# A Minibinder Interface on an Rrf2 Family Regulator

A phenylalanine sits in a loop at the very start of the target, an Rrf2 family transcriptional regulator from Bacillota. The first helix of a 70-residue minibinder lies across this ring, while its second and third helices meet helical surfaces nearby. All structures and binding outcomes here come from computation, not measurement.

Target sequence: MRFSTRATYGLRLCFLIAIAPDKVSLQTLSKQTGHSEKYLEQLIGMLRRGGIVTSKRGAGGGYSLSRPASEITLRDMLVALEDNIDITDCASGSCSDNYCPNKKIFSYLHREIDKLLTSFTLEDMVNEYKCY

Starting binder: GDSDVLSKIFQIYFNLLQLFLDVFEESRRKKGAGKKPGPSSIVKKALKHLRRMLKNPEVRRLFRRFLRSQ

A model of the two together, with the target as the first chain:
Amino acid sequence: MRFSTRATYGLRLCFLIAIAPDKVSLQTLSKQTGHSEKYLEQLIGMLRRGGIVTSKRGAGGGYSLSRPASEITLRDMLVALEDNIDITDCASGSCSDNYCPNKKIFSYLHREIDKLLTSFTLEDMVNEYKCY
Amino acid sequence: GDSDVLSKIFQIYFNLLQLFLDVFEESRRKKGAGKKPGPSSIVKKALKHLRRMLKNPEVRRLFRRFLRSQ
């Protein structure tokens, strides 16, 4: 289990949208990433459905964040990109096996991972780049 | 199985490292050369979180088993 290529590229896309001074076009994002507009449109669709980005038609249109970068967690972005962040069925509350001897420790680890992913924001990513 | 779960738990930390290395490389291109990168604040925070979890002996045993399986 690894974060998908989709998750990696989608997070990079969120970063590029966050640092843009204004709304950013699909064409500009394609030039910045080297990915096709068709592929980026797919990623942006996921991010829009997840409440991460919004779009505006017409002159001055493009993509921007739907809410402040400080309110967008790493967990929010990974969920929007449909990455598997569940650790176990037991930890997610779907385990019915009475002979799962590690259920307590896996539930604990799932909660700690959730806390960690919620503790990082898109603003943290932006600030990390500004420090370099 | 339990080894699959252990792999998932610790793979998340390694995937975070890879993810921020990829994103950080883009920033280096824009900021220019001359600065040596340190560990990102996100990587440091993830490692601090892992160290705290490893104070639990059961977590530590699971982590050692994971490292041996790599």

Each step makes one or more swaps in the reference, the best design so far, and is judged against it. Swapped residues belong to the binder, and the partners they touch belong to the target.

## Along helix 1 and into helix 2

Tyr13Phe removes the hydroxyl from a helix 1 ring that packs against the target's Ile113 and Leu116. Predicted binding is unchanged, and the starting design remains the reference. Phe13 keeps only Leu116, and the hydroxyl appears dispensable.

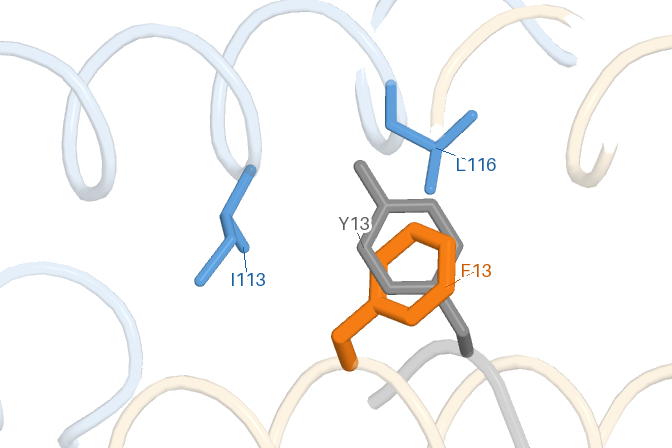
Tyr13Phe beside Ile113 and Leu116, with the old side chain gray, the new one orange and target residues blue. Dashes in these pictures mark polar contacts in a single prediction; only those that persist from model to model count as bonds in the text.

In Lys30Gln + Lys31Phe + Ala46Val, Lys30 starts without a steady partner, Lys31 rests on Tyr129 and Tyr132, and Ala46 grazes Leu116 and Phe120. The modelled interface improves, making this the reference. Gln30 hydrogen-bonds to the backbone of Gln32, Phe31 lies against the target's Leu16, Ile19 and Tyr129, and Val46 meets Phe120. Added nonpolar packing may explain the gain, though no swap can be credited alone.

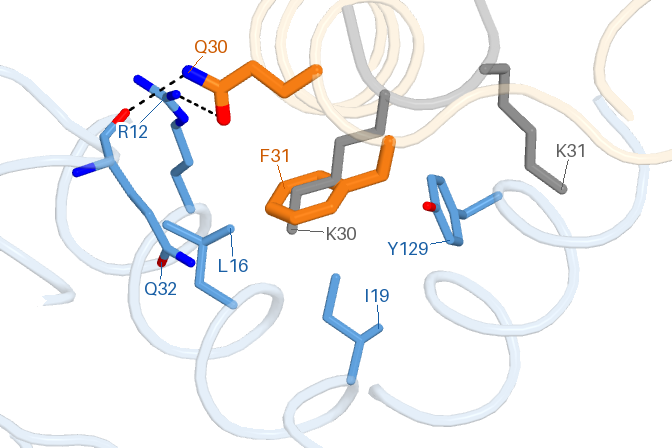
Lys31Phe and Lys30Gln near the target's Arg12, Leu16, Ile19, Gln32 and Tyr129, with the old binder overlaid on the new pose.

Ser41Leu replaces a helix 2 serine that hydrogen-bonds to Glu128 through both side chain and backbone. The swap is predicted to be tolerated, without gain, and is not kept. Leucine retains the backbone bond, which may be enough here.

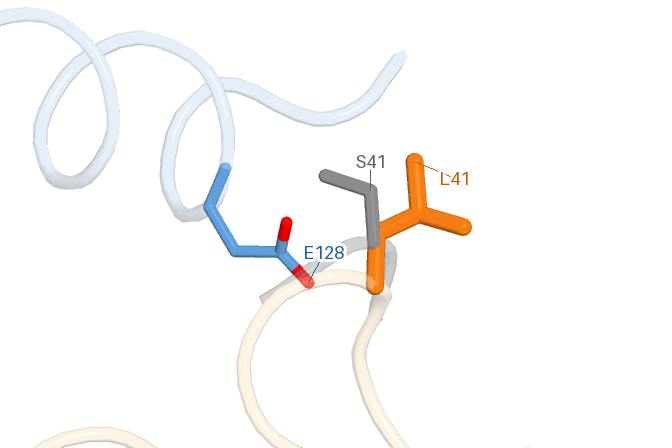
Ser41Leu beside the target's Glu128.

Val5Tyr + Leu16Val + Glu26Trp alters Val5's contact with Phe106, Leu16's with Phe3, Leu116 and Leu117, and Glu26's salt bridge to Arg12. Computed binding holds level, and the reference stays. Tyr5 adds Cys90, Val16 touches Phe3 and Leu74, and Trp26 packs on the target's Arg12, Leu16 and Thr33. The larger rings may offset the lost contacts.

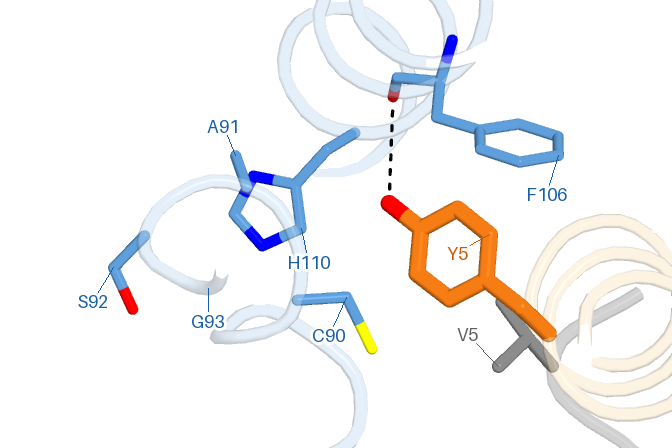
Val5Tyr near the target's Cys90, Phe106 and His110.

## Helix 2 and the target's glutamates

His49Asn shortens a helix 2 residue that packs on Glu112 and Leu116 and hydrogen-bonds to the Glu112 backbone. Predicted binding is reduced, so histidine stays. Asn49 touches only Leu116, suggesting that polarity is not enough without the histidine's reach and shape.

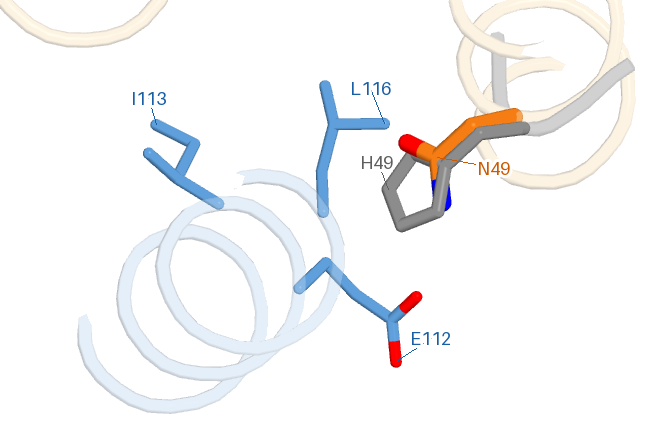
His49Asn with the target's Glu112, Ile113 and Leu116.

Glu26Arg + Lys36Val + His49Phe changes that same histidine, the glutamate paired with Arg12, and a loop lysine that brushes Cys131 and Tyr132. Computed binding goes down sharply, and the set is dropped. The binder cannot be placed reliably, so there are no new contacts to interpret. Repulsion between Arg26 and the target's Arg12 is plausible, as is the cost of losing histidine's hydrogen bond.

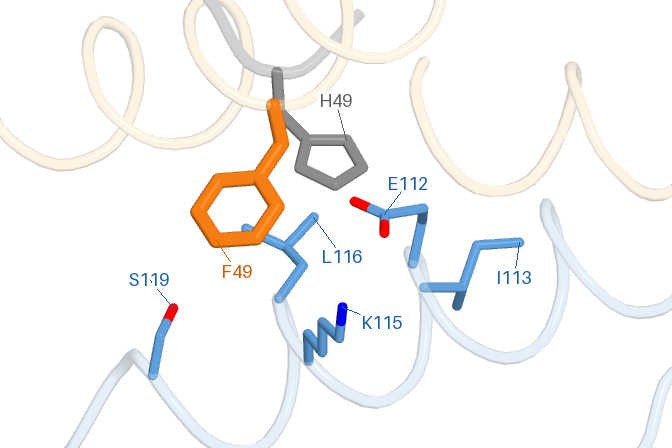
His49Phe near the target's Glu112, Lys115 and Leu116.

Before Asn15Ser + Ser40Lys + Ile42Phe, Asn15 bonds to the Met1 backbone and touches Arg2 and Phe3, Ser40 bonds to Glu128, and Ile42 packs on Phe120, Met125 and Glu128. The result is a better predicted binder and the new reference. Ser15 keeps Met1 and Phe3, Lys40 bonds to Glu128 through its backbone, and Phe42 adds Asp124. A broader ring at 42 and less bulk at 15 could both contribute.

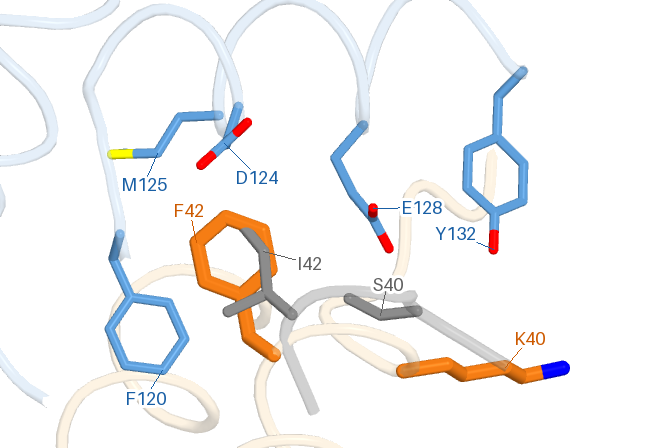
Ile42Phe and Ser40Lys near the target's Phe120, Asp124, Met125 and Glu128.

Phe10Leu + Pro37Lys + Lys40Glu replaces that new lysine and two marginal residues, Phe10 near Leu109 and Pro37 near Tyr129 and Tyr132. The modelled interface deteriorates, and none is kept. Leu10 has no steady partner, Lys37 only skims Glu128, and Glu40 retains the backbone bond. Placing an acid beside Glu128, or loosening the loop by removing proline, may be responsible.

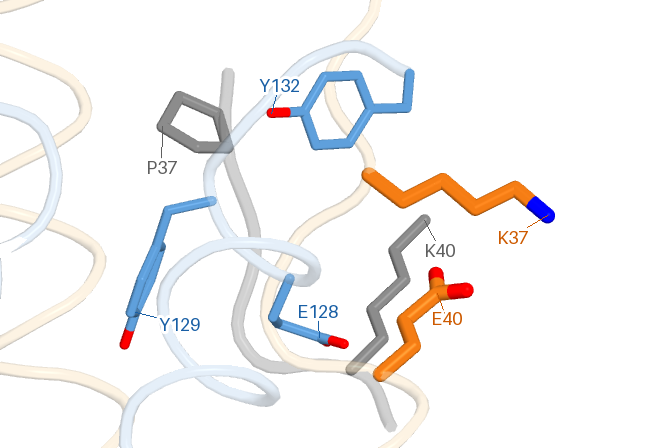
Lys40Glu and Pro37Lys near the target's Glu128, Tyr129 and Tyr132.

## Around the target's Phe3

Leu16Phe enlarges the helix 1 side chain lodged among Phe3, Leu116 and Leu117. It is predicted to be severely damaging, and leucine stays. The ring keeps those partners and adds Leu78, but the binder's Asp2, Ile9 and Val46 lose contacts. Since valine was tolerated alongside other swaps, excess bulk probably unsettles the fit.

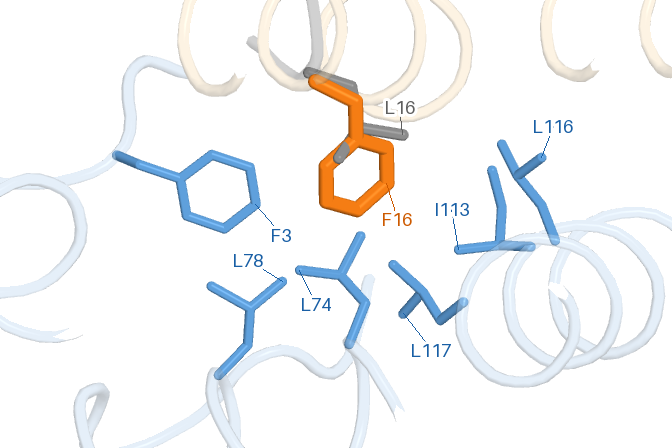
Leu16Phe among the target's Phe3, Leu78, Leu116 and Leu117.

In Ser15Asp + Lys45Leu + Glu58Leu, Ser15 starts out touching Phe3 and bonded to the Met1 backbone, Lys45 touches Phe120 and bonds to the Ser119 backbone, and Glu58 in helix 3 grazes Ile105. Computed binding goes down, leaving the reference in place. Both bonds vanish, although Leu45 gains Leu116 and Leu58 settles on Ile105. The extra packing may not repay a lost lysine bond and a charge beside Phe3.

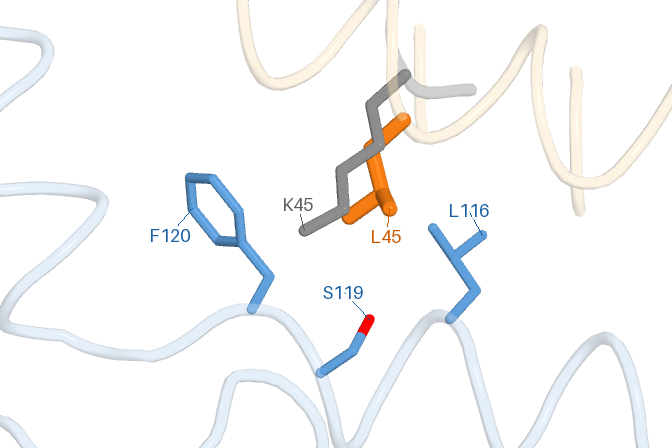
Lys45Leu near the target's Leu116, Ser119 and Phe120.

Ser15Ala removes the hydroxyl from the serine that contacts Phe3 and the Met1 backbone. Predicted binding is improved, and this becomes the reference. Ala15 still meets Phe3, while the binder's Gln11 now bonds to Met1 and its Leu19 reaches Leu78. A small, helix-favoring, nonpolar residue seems to suit this spot.

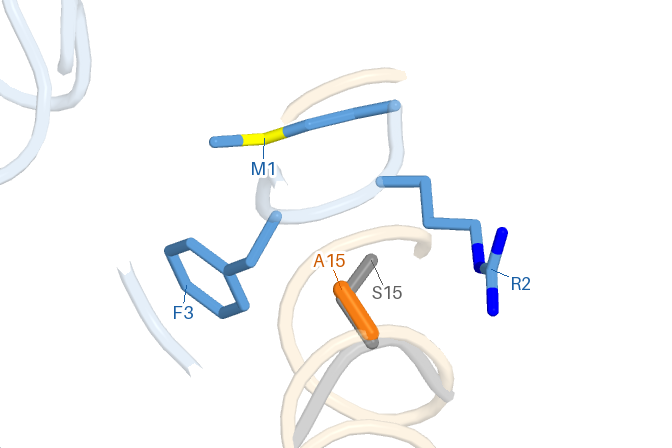
Ser15Ala beside the target's Met1, Arg2 and Phe3.

Val5Ile + Ala15Asn + Pro37Ile changes residues resting on Phe106, Phe3 and Tyr129, respectively. This is a much poorer predicted binder and is set aside. Ile5 adds Thr88, Ile37 hardly reaches Tyr129, and Asn15 takes over the Met1 bond from Gln11. The salt bridge from the binder's Lys8 to Asp86 also goes. Renewed bulk at 15 or the missing proline could be at fault.

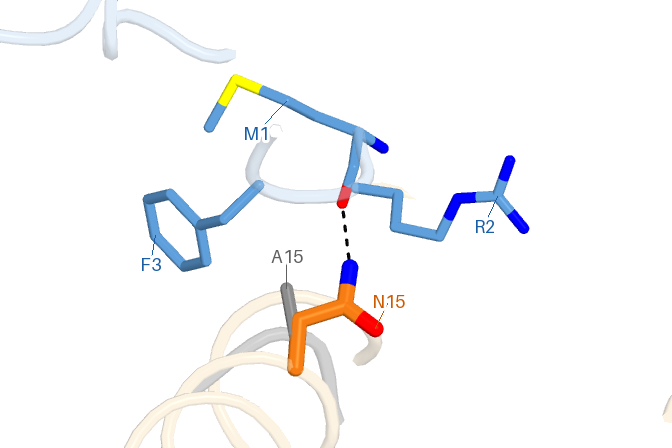
Ala15Asn beside the target's Met1, Arg2 and Phe3.

## The helix 1 face and its borders

Phe20Val + Ser41Ala + Glu58Asn trims Phe20, which packs on Leu74 and Phe120, along with Ser41, bonded to Glu128, and Glu58, now against Ile105. The modelled interface deteriorates badly, so the reference stands. Val20 finds no steady partner, Ala41 bonds to Glu128 through its backbone, and Asn58 scarcely meets Ile105. Position 41 accepted leucine earlier, making the gap left by the ring the likeliest cause.

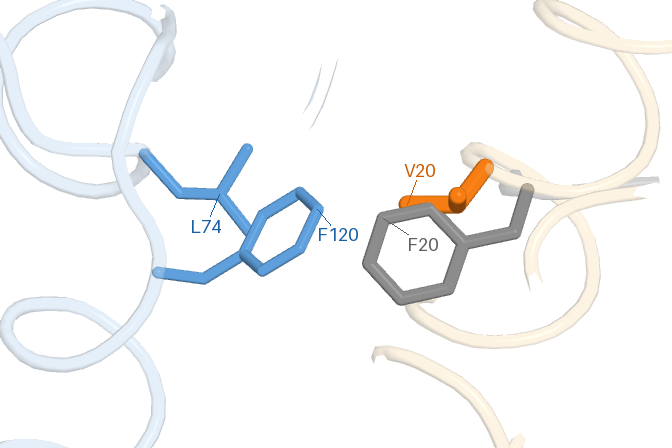
Phe20Val with the target's Leu74 and Phe120.

Ser27Ile replaces a helix 1 serine that hydrogen-bonds to Arg12 and Tyr129. Predicted binding is reduced, and the swap is not adopted here. Ile27 packs on Phe15 and Tyr129, which in this setting apparently fails to make up for the lost bonds.

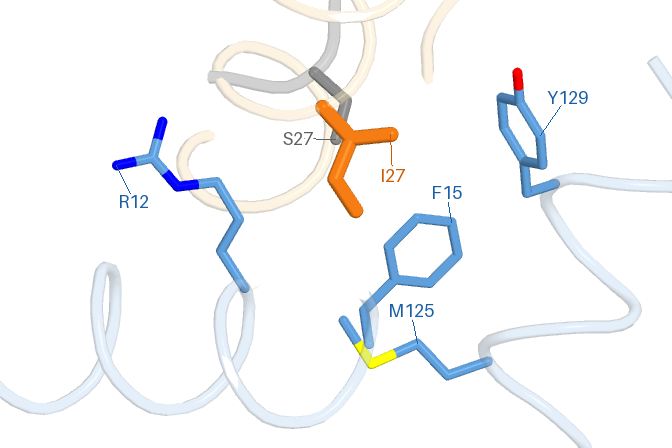
Ser27Ile among the target's Arg12, Phe15, Met125 and Tyr129.

Ile12Thr puts a smaller, polar residue where helix 1 packs on Met1, Ile87 and Ile113. Computed binding goes down steeply, and isoleucine is retained. Thr12 keeps only Ile113, and the Lys8 bridge to Asp86 disappears. This hydrophobic cluster probably needs the full nonpolar side chain.

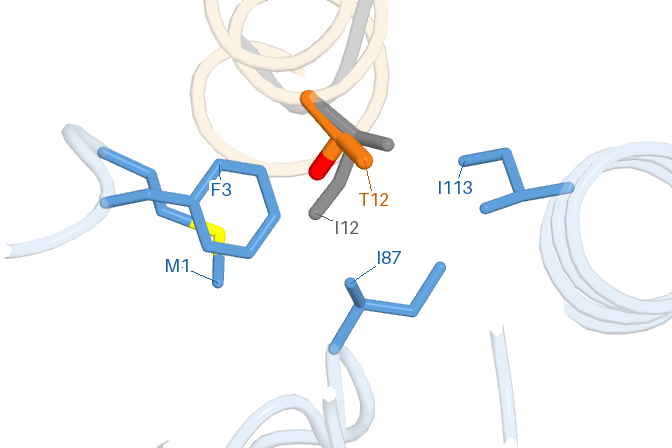
Ile12Thr among the target's Met1, Phe3, Ile87 and Ile113.

Val23His + Ser27Glu + Leu62Met changes Val23 against Thr8 and Leu11, Ser27 with its bonds to Arg12 and Tyr129, and Leu62 against Ile105. The set is predicted to be highly damaging and is discarded. His23 meets Arg12, Phe15 and Met125 instead, Glu27 touches Phe15 and forms a salt bridge with Arg12, and Met62 keeps Ile105. Histidine may fit poorly in the space valine filled, whatever the new bridge offers.

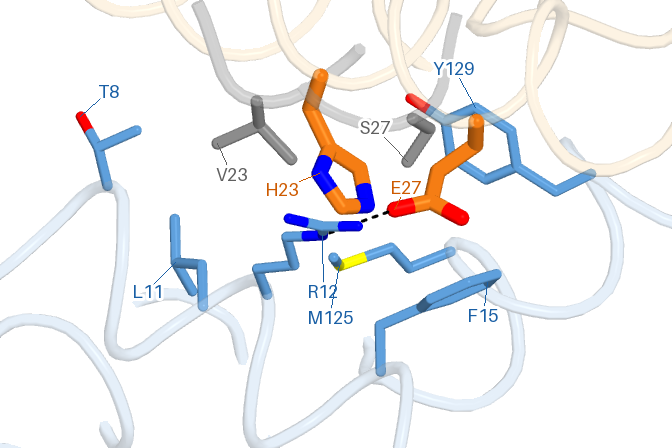
Val23His and Ser27Glu near the target's Thr8, Leu11, Arg12, Phe15 and Met125.

Val5Ile + Ser27Ile + Gly38Ser revisits the valine on Phe106 and the serine bonded to Arg12 and Tyr129, and alters a loop glycine that brushes Glu128. The modelled interface improves, and all three enter the reference. Ile5 stays on Phe106, Ile27 meets Phe15, Ser38 remains marginal, and the binder's Glu26 regains its bridge to Arg12. That bridge also appeared when Ser27Ile alone fared worse, so the contacts do not explain the gain.

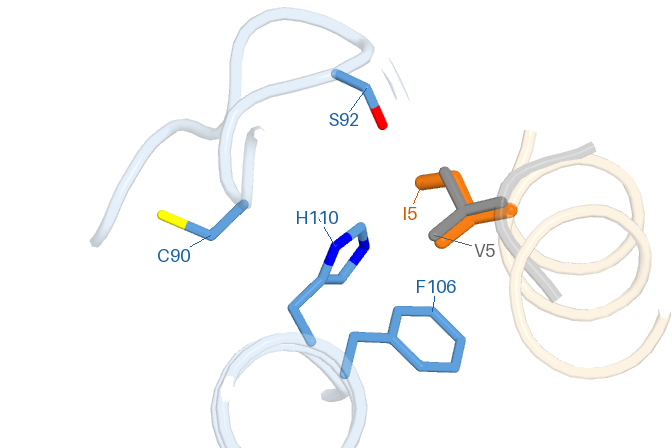
Val5Ile near the target's Cys90, Ser92, Phe106 and His110.

In Gln18Asn + Ile27Phe + Lys45Met, Gln18 initially skims Arg2, Ile27 rests on Phe15, and Lys45 packs on Phe120 and hydrogen-bonds to Ser119. Predicted binding is greatly reduced, and the reference is kept. The binder shifts position, with Asn18 still marginal, Phe27 on Arg12 and Phe15, and Met45 on Leu116 and Phe120. Crowding at 27 or the loss of the Ser119 bonds may be to blame.

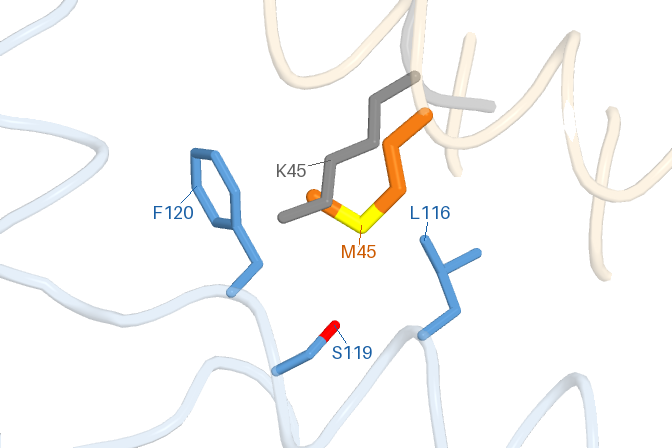
Lys45Met near the target's Leu116, Ser119 and Phe120.

## The whole interface

The best design is the reference formed by Val5Ile + Ser27Ile + Gly38Ser. It is a far better predicted binder than the start, with a confidently modelled interface.

Final binder: GDSDILSKIFQIYFALLQLFLDVFEEIRRQFGAGKKPSPKSFVKKVLKHLRRMLKNPEVRRLFRRFLRSQ

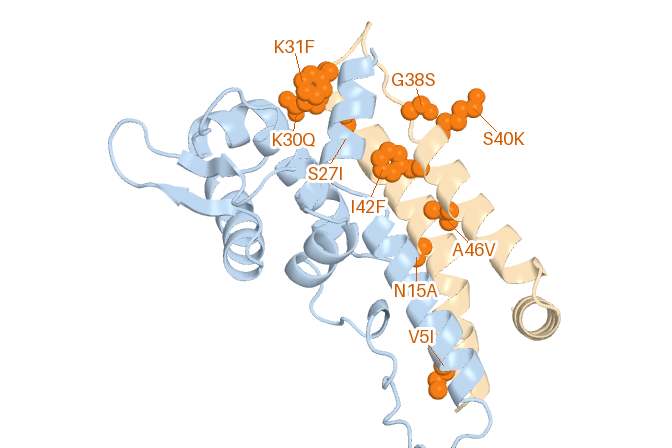
The final complex, with the target pale blue, the binder pale orange and side chains that differ from the start as orange spheres.

The predictions favor a closely fitted hydrophobic face on binder helix 1. It has isoleucine at 12 against the target's Met1, Ile87 and Ile113, alanine at 15 and leucine at 16 against Phe3, phenylalanine at 20 against Leu74 and Phe120, and valine at 23 against Thr8 and Leu11. Phenylalanines at binder positions 31 and 42 extend the packing to Tyr129 and Met125, though each arrived with other swaps.

Around this face, the predictions favor keeping the binder's His49 beside Glu112, Lys45 beside Ser119 and Glu26 beside Arg12, with only the histidine tested alone. Binder positions 13 and 41 allow some freedom, while isoleucine at 27 depends on its context.

The clearest things to avoid are a small polar residue at 12, an aromatic ring at 16 and asparagine at 49. Grouped swaps also argue, less directly, against larger polar residues at 15 or 23, shrinking the ring at 20, removing the proline at 37 or the lysine at 45, and placing like charges beside the target's Arg12 or Glu128.